Q: What surface of the target does this binder cover?

A: The target is a GNAT family N-acetyltransferase from Clostridia. The 93-residue minibinder lays its second and third helices across a largely helical patch and the adjoining loops, where aromatic and aliphatic side chains sit among charged ones. Every structure and binding effect here is a computed estimate, presumably reasonable but not measured.

Q: The target sequence is: MKFKICKFDELTVMEMYEIARSRFEVFAMEQKIIQEPELDGVDKDCYQVFYMDNGRVIAYCRIVPAGIAYDNISLGRVLVLNDYRRKGLAQIMIKEALKFIKEELKEDTVVLSGQVYAKGLYESVGFKAISDVYDEVHIPHVKMKIEL

The starting binder is: GDIFDSLSEEDKKIVKYALKYMLEIAEVLFEHNKKKGGDKLSALEAYKRLPEPAKELFIEVMNKLDILDKDEAEEIFDYFEEEALEKLEKKFQ

This is the structural model for those sequences.
């Protein structure tokens, strides 16, 4: 199992393909999120955070720079492939992303729009809800924030 | 074709979305390779450099979702690929 954080332009062709494959499988196929493009043009500006196992991206998220999605740095596209879930992998990955944001990017505040199903995961790493529940792509979401 | 037209409206949306997604990956890979000073490739040729051909991924996805069998998915992909190549060639002219 290999872990990596890098800029979009630092991805190999293989890594880029496998990230796209896993995002498609989780968000488009499993969750049926097809109302908006999954590849939204933002990825080129993001840090890519992912685990590889057996040639697959088994866990992924992107670090979105401040001023693109929100005023603060945010996390998006958080996924773990179905067979790798409920093993603490998402929690570990998010902690590593937050460490990178604090230590390398020198930012102290991180936000996200999280699916309500995953609220407990984000709370376990220190995020707190800062909104009521709202609908995004027909799935309940809540805006969350952490101070590092 | 007749296979596509026979699908439910929901399944048509999923098929179209998956096909569009595979082409967008090819465009991204083409631009990425170009920026690194690699050979200029058509979007189709850049797409074919994926470790697992996009056609095979499309077929696998459609079969797992029980929307199309392997032969149906291959036929739809081939029609769409041909049409998409024409559009991409115009875009890169």
């Amino acid at each position: 199992m290999k872990f990596k954080i890098c800029k979009f332009d630092e991805l190999t062709v293989m890594e880029m393909y496998e990230i796209a494959r896993s995002r498609f499988e989780v968000f488009a196929m499993e969750q049926k999120i097809i109302q908006e493009p999954e590849l939204d043009g933002v990825d080129k500006d993001c840090y890519q955070v992912f685990y590889m196992d057996n040639g697959r991206v088994i866990a992924y998220c992107r670090i979105v720079p401040a001023g693109i999605a929100y005023d603060n740095i945010s996390l998006g596209r958080v996924l773990v492939l179905n067979d790798y879930r409920r093993k603490g992998l998402a929690q570990i990955m998010i902690k590593e992303a937050l460490k990178f944001i604090k230590e390398e990017l020198k930012e102290d505040t991180v936000v996200l729009s999280g699916q309500v199903y995953a609220k407990g995961l984000y709370e376990s790493v220190g995020f707190k809800a800062i909104s009521d529940v709202y609908d995004e792509v027909h799935i309940p979401h809540v805006k969350m924030k952490i101070e590092l | 074709g007749d296979i596509f037209d026979s699908l439910s409206e929901e399944d048509k949306k999923i098929v179209k979305y998956a096909l569009k997604y595979m082409l967008e990956i090819a465009e991204v890979l083409f631009e990425h390779n170009k920026k690194k000073g690699g050979d200029k490739l058509s979007a189709l040729e850049a797409y074919k450099r994926l470790p697992e051909p996009a056609k095979e991924l499309f077929i696998e996805v459609m079969n797992k979702l029980d929307i199309l069998d392997k032969d149906e998915a291959e036929e739809i992909f081939d029609y769409f690929e041909e049409e998409a190549l024409e559009k991409l060639e115009k875009k890169f002219q």

Each mutant is compared with its parent sequence, the best binder so far. What does M22F/I25L do in the binder's helix 2?

A: It is predicted to be harmless but no better, so the parent sequence stays. Binder F22 meets target F24 as the methionine did, while L25 keeps target A20 and adds target Y17. Elsewhere, a hydrogen bond to the backbone of target I33 appears and some packing disappears, so the changes may cancel.

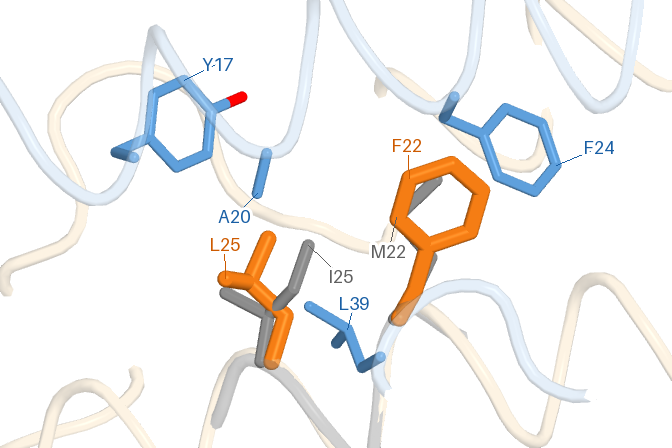
M22F/I25L near target Y17, A20 and F24, with old side chains gray, new ones orange and target residues blue. Each close-up shows one of several predicted models, with close polar atoms joined by dashes; the discussion ignores those that don't recur across predictions.

Q: What about I14F/L29M/R49L?

A: This is a predicted gain and becomes the parent sequence. In helix 2, binder I14 only grazes target I34, whereas F14 lies against target F24, M29 and I34. Binder position 29 keeps target V13 and trades target M16 for Y17. Position 49, in helix 3, has no lasting contact either way, and binder E60 gains a salt bridge to target R21. A ring covering more hydrophobic surface is a plausible cause, though no mutation is isolated.

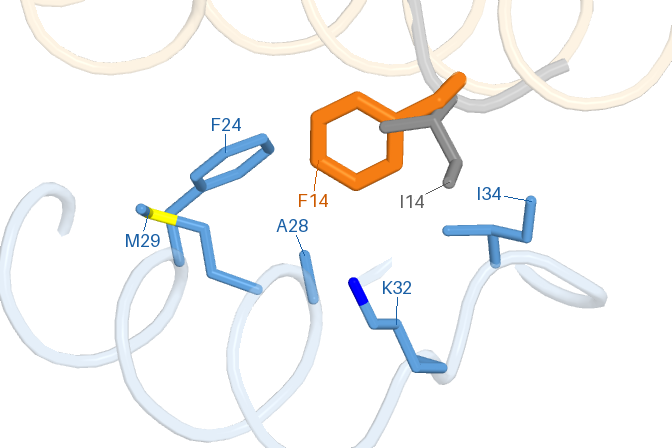
I14F with target F24, A28, M29, K32 and I34.

Q: How does Y17K/M29L/A54Y fare?

A: It is predicted to be very harmful and is dropped. The binder can no longer be placed reliably, so its new contacts are unknown. In the parent sequence, binder Y17 in helix 2 rests on target F24 and I34 and hydrogen-bonds to the backbone of target E36 and E38. Lysine probably cannot do both jobs. M29L restores the starting residue, but A54Y adds bulk near target Y17 and could share the blame.

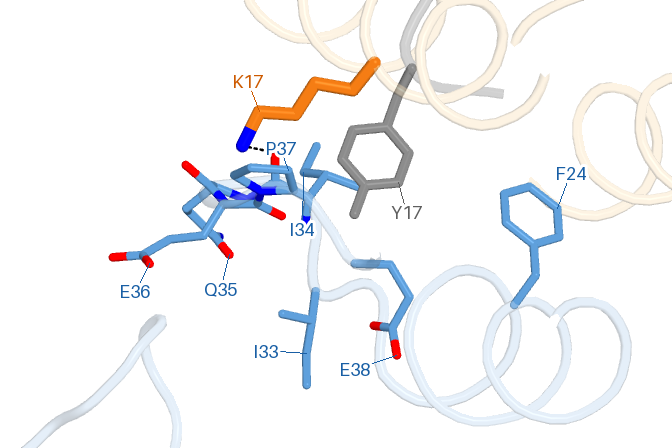
Y17K with target F24, I34, E36 and E38.

Q: And Y17W/L57Y?

A: A large loss is predicted, again without a dependable structure. Tryptophan is aromatic, but it is larger than tyrosine and lacks its hydroxyl, so it may fit the target's loop poorly. L57Y also enlarges a helix 3 residue that sits against target Y17 and R21. Either mutation could be responsible.

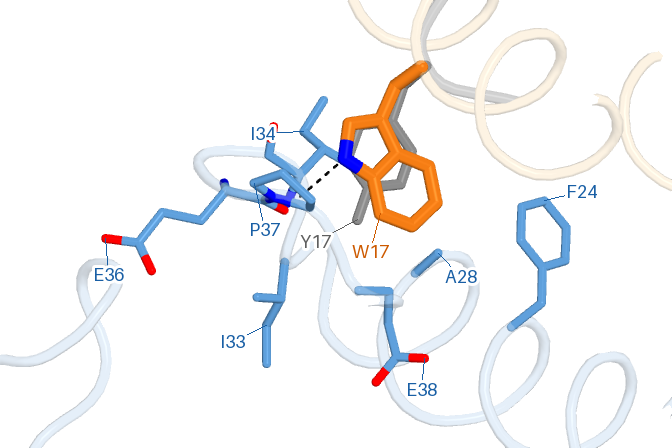
Y17W beside target F24, A28, I34, E36 and E38.

Q: What happens with N33D/V61P/L65F?

A: The result is a predicted loss. In helix 3, binder P61 keeps the valine's contact with target M29 but loses target F24, while F65 adds target E30 to the leucine's contact with target M29. Position 33 just brushes target V13 before and after. Binder F14 and M22 also lose target F24, perhaps because proline, which cannot donate a backbone hydrogen bond, distorts its helix and shifts the interface.

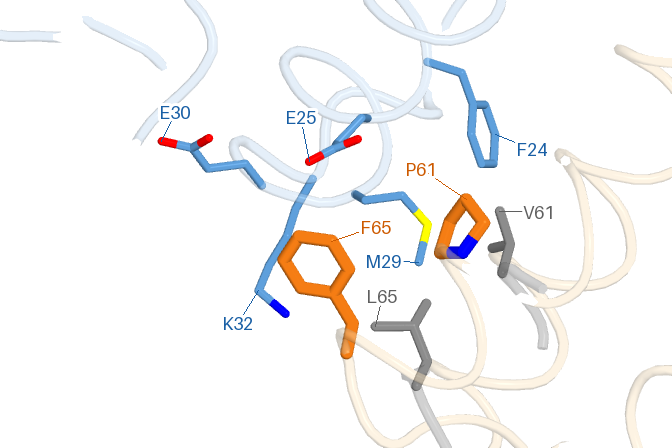
V61P/L65F with target F24, M29 and E30.

Q: What does Y21T/I25L do?

A: It is predicted to be helpful and becomes the parent sequence. Binder Y21, in helix 2, touches target A20, F24, E38 and L39 and hydrogen-bonds to the backbone of target A20; threonine retains only target F24. Binder L25 meets target A20 as isoleucine does. I25L also appears in the earlier neutral mutant, which hints that shrinking position 21 matters, but the contacts do not explain the gain.

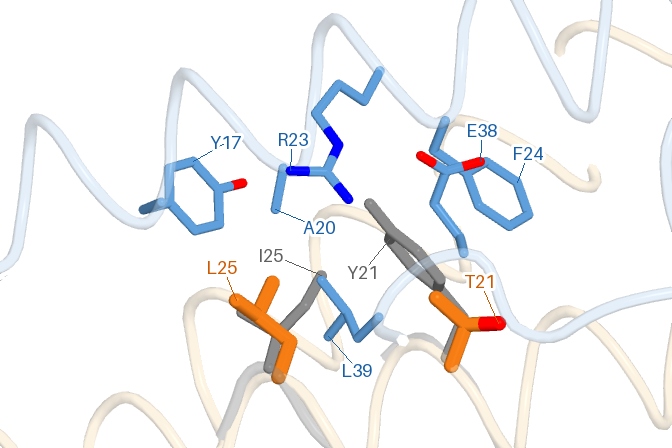
Y21T/I25L among target A20, F24, E38 and L39.

Q: How about Y17V/K35R/L57W/K64D?

A: This mutant brings a large predicted loss, and its placement is uncertain. Valine cannot supply the tyrosine's side-chain hydrogen bonding, and tryptophan may crowd target Y17 and R21. In helix 3, K64D puts an acid where lysine forms a salt bridge with target E25, inviting repulsion. Binder K35 only skims target D9, making it a less obvious suspect.

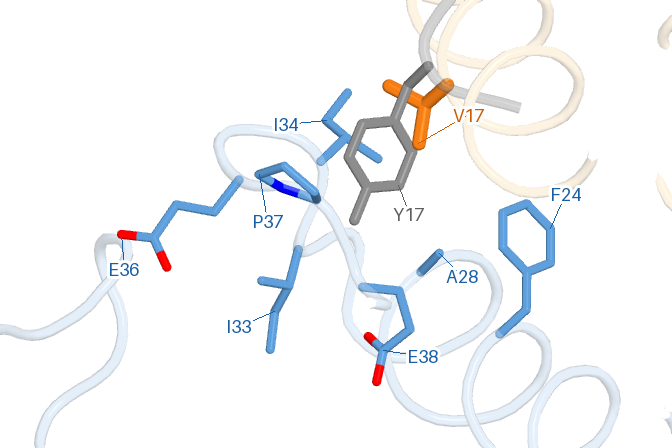
Y17V with target F24, I33, I34, E36 and E38.

Q: What is the prediction for M22A/L57D/K64M?

A: It is predicted to be very harmful. Binder A22 no longer reaches target F24, and M64 loses the salt bridge to target E25 and most of its contact with target M29. Binder D57 stays against target R21 and exchanges packing for a hydrogen bond to target Y17, but the salt bridge from binder E60 to target R21 disappears. The new polar contact apparently cannot repay these losses.

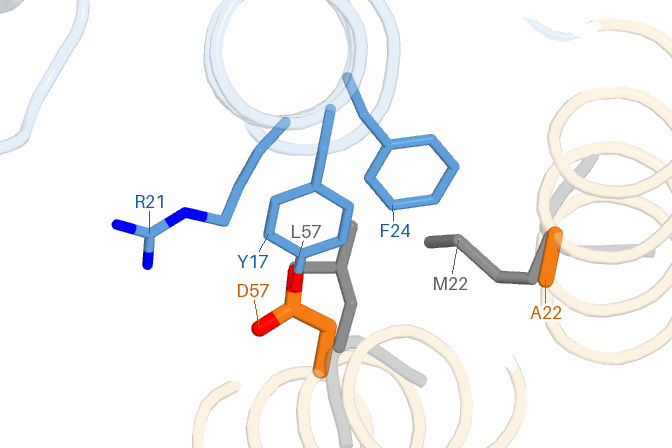
M22A/L57D with target Y17, R21 and F24.

Q: And Y17I/L25N/K36L/V61W?

A: The predicted loss is large, with no trustworthy arrangement to inspect. Isoleucine removes the ring and hydroxyl of binder Y17, and asparagine brings a polar group to a position facing target A20. K36L removes a residue that hydrogen-bonds to the backbone of target L11, while V61W may be too bulky beside target F24 and M29. Their effects cannot be separated.

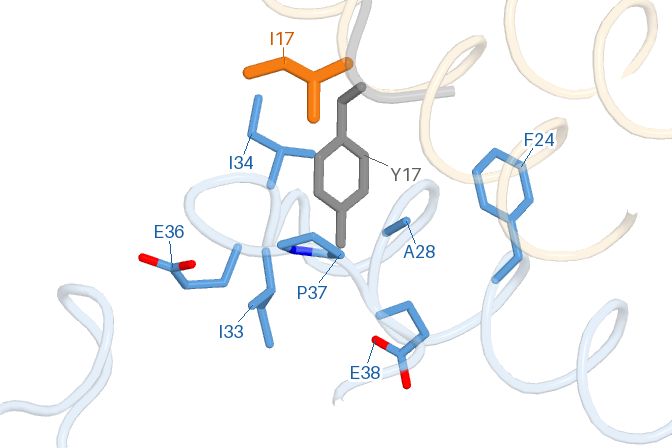
Y17I near target F24, I34, E36 and E38.

Q: What comes of L25F/M29F?

A: The pair is predicted to be very harmful. Binder F25 keeps target A20 and adds target L39, while F29 keeps target Y17 and swaps target V13 for M16. Binder L57 loses target Y17. These contacts hardly explain so large a drop, though rigid rings on successive turns of helix 2 may keep the binder from settling closely.

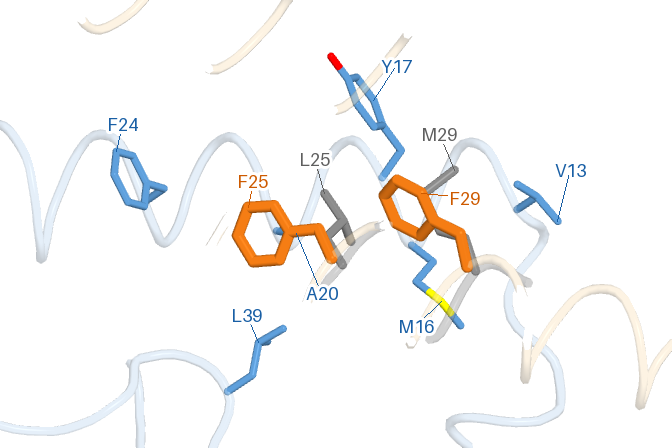
L25F/M29F with target V13, M16, Y17, A20 and L39.

Q: How does L57A/K64S compare?

A: It gives a predicted loss. Binder A57 scarcely reaches target Y17, where leucine lies against target Y17 and R21, and S64 gives up target E25 and M29. Binder E60 also loses its salt bridge to target R21. The shorter side chains probably loosen the hold of helix 3.

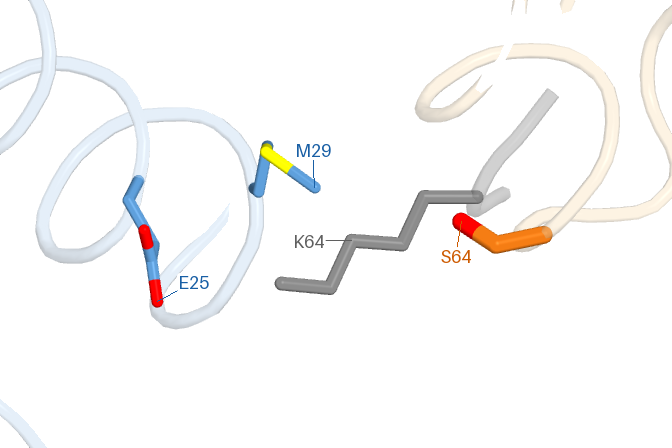
K64S with target E25 and M29.

Q: What about M22F/V28E/M29V/L50A?

A: This mutant is predicted to be helpful and becomes the parent sequence. Binder V29 adds target M16 to the methionine's contacts with target V13 and Y17, and F22 stays on target F24. Position 50, previously without a lasting contact, now hydrogen-bonds through its backbone to target Y17. Binder Y17 gains a hydrogen bond to the backbone of target I33. However, E28 loses the valine's contact with target M16 and sits near the similarly charged target D43, so the gain may come despite that mutation.

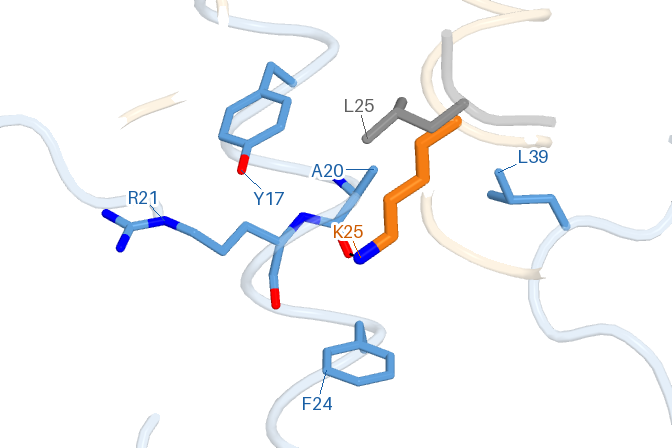
L25K, from the mutant discussed alongside this one, with target Y17, A20, R21, F24 and L39.

Q: Taking a step back to the preceding parent sequence, the one produced by Y21T/I25L, what does L25K/N33Q/E60Q/K64P do there?

A: It is a large predicted loss, and the binder has no reliable position. L25K puts a charge against nonpolar target A20, E60Q and K64P remove the charges paired with target R21 and E25, and proline may disturb helix 3. Binder N33 has only a marginal contact to lose. This mutant is dropped before M22F/V28E/M29V/L50A, which is the one carried forward.

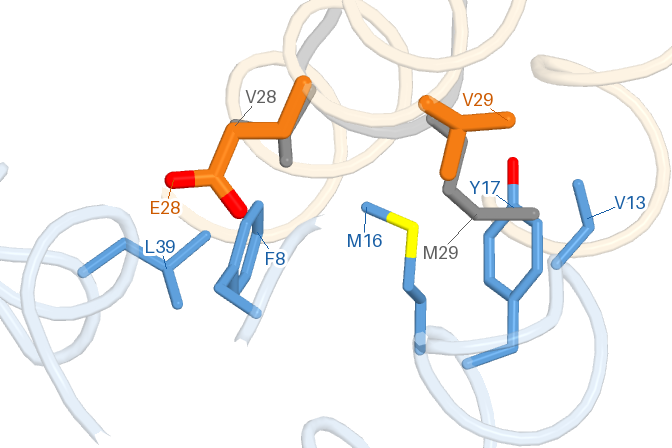
V28E/M29V with target F8, V13, M16, Y17 and L39.

Q: What does K34L/M62F do to the new parent sequence?

A: It is predicted to be harmful. Neither binder position 34 in helix 2 nor position 62 in helix 3 holds a contact with the target before or after, so the interface offers no explanation. An effect on the binder's own fold is possible.

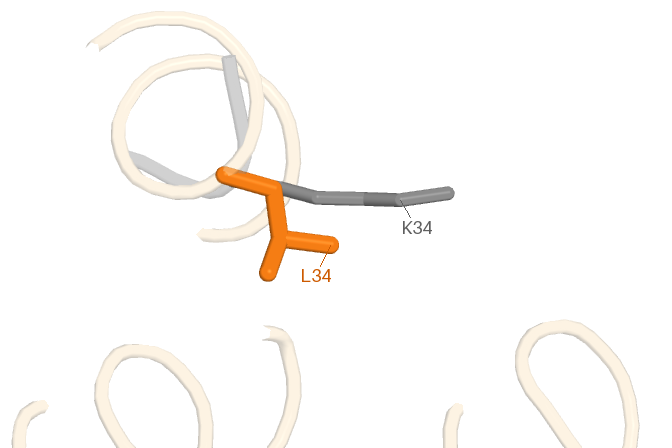
K34L, with no target residue close enough to be drawn.

Q: And F14M/A18V/F22W/L57F?

A: A large loss is predicted. Binder M14 keeps target I34 but loses target F24 and A28, while V18 touches target F24 as alanine does. Binder W22 leaves target F24 for target Y17, A20 and R21, and F57 keeps target R21 and adds target F24. The rearranged packing around target F24 may fit less well.

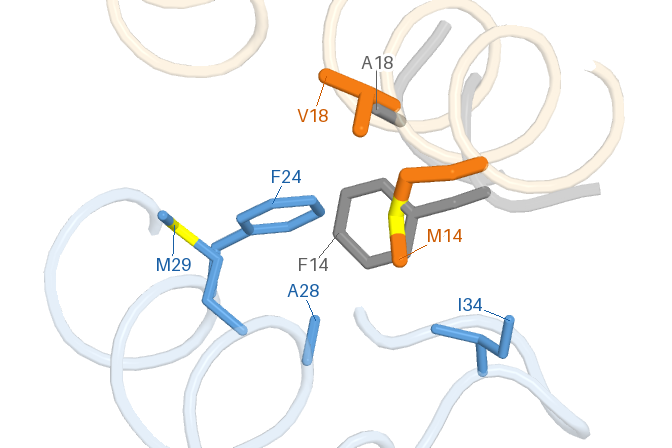
F14M/A18V with target F24, A28, M29 and I34.

Q: Which design is best overall?

A: It is the one carrying I14F/Y21T/M22F/I25L/V28E/L29V/R49L/L50A, a large predicted gain over the start with a confidently modelled interface.

Its sequence is: GDIFDSLSEEDKKFVKYALKTFLELAEEVFEHNKKKGGDKLSALEAYKLAPEPAKELFIEVMNKLDILDKDEAEEIFDYFEEEALEKLEKKFQ

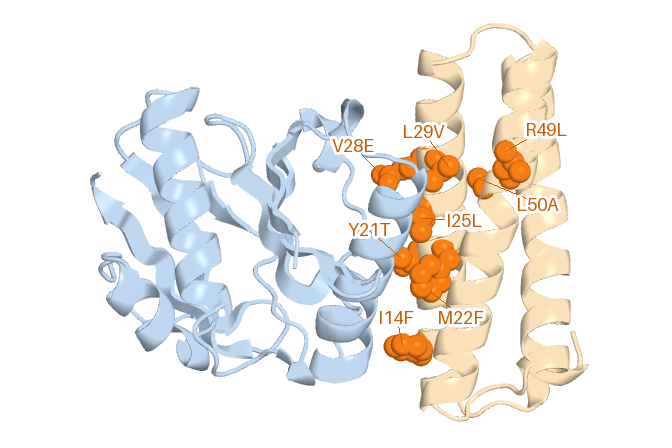
The final complex, with the target pale blue, the binder pale orange and side chains that differ from the start as orange spheres.

Q: What does this target want from a binder?

A: The predictions favor close, largely hydrophobic packing around target F24, supplied by binder F14, Y17, A18, T21, F22 and V61. Tyrosine at binder position 17 also hydrogen-bonds to the backbone of target I33, E36 and E38. Every mutant replacing it is a large predicted loss, though each carries other mutations too.

Toward target V13, M16, Y17 and A20, the predictions favor moderate aliphatic side chains such as binder L25 and V29. On helix 3, they favor leucine at 57 and glutamate at 60 against target R21. They also favor lysine at 64 beside target M29, although its salt bridge to target E25 is absent from the final model.

Because the mutations come in groups, the warnings are inferences: avoid replacing binder Y17, L57 or K64, pairing aromatic rings at 25 and 29, making 25 polar or charged, and putting proline into helix 3.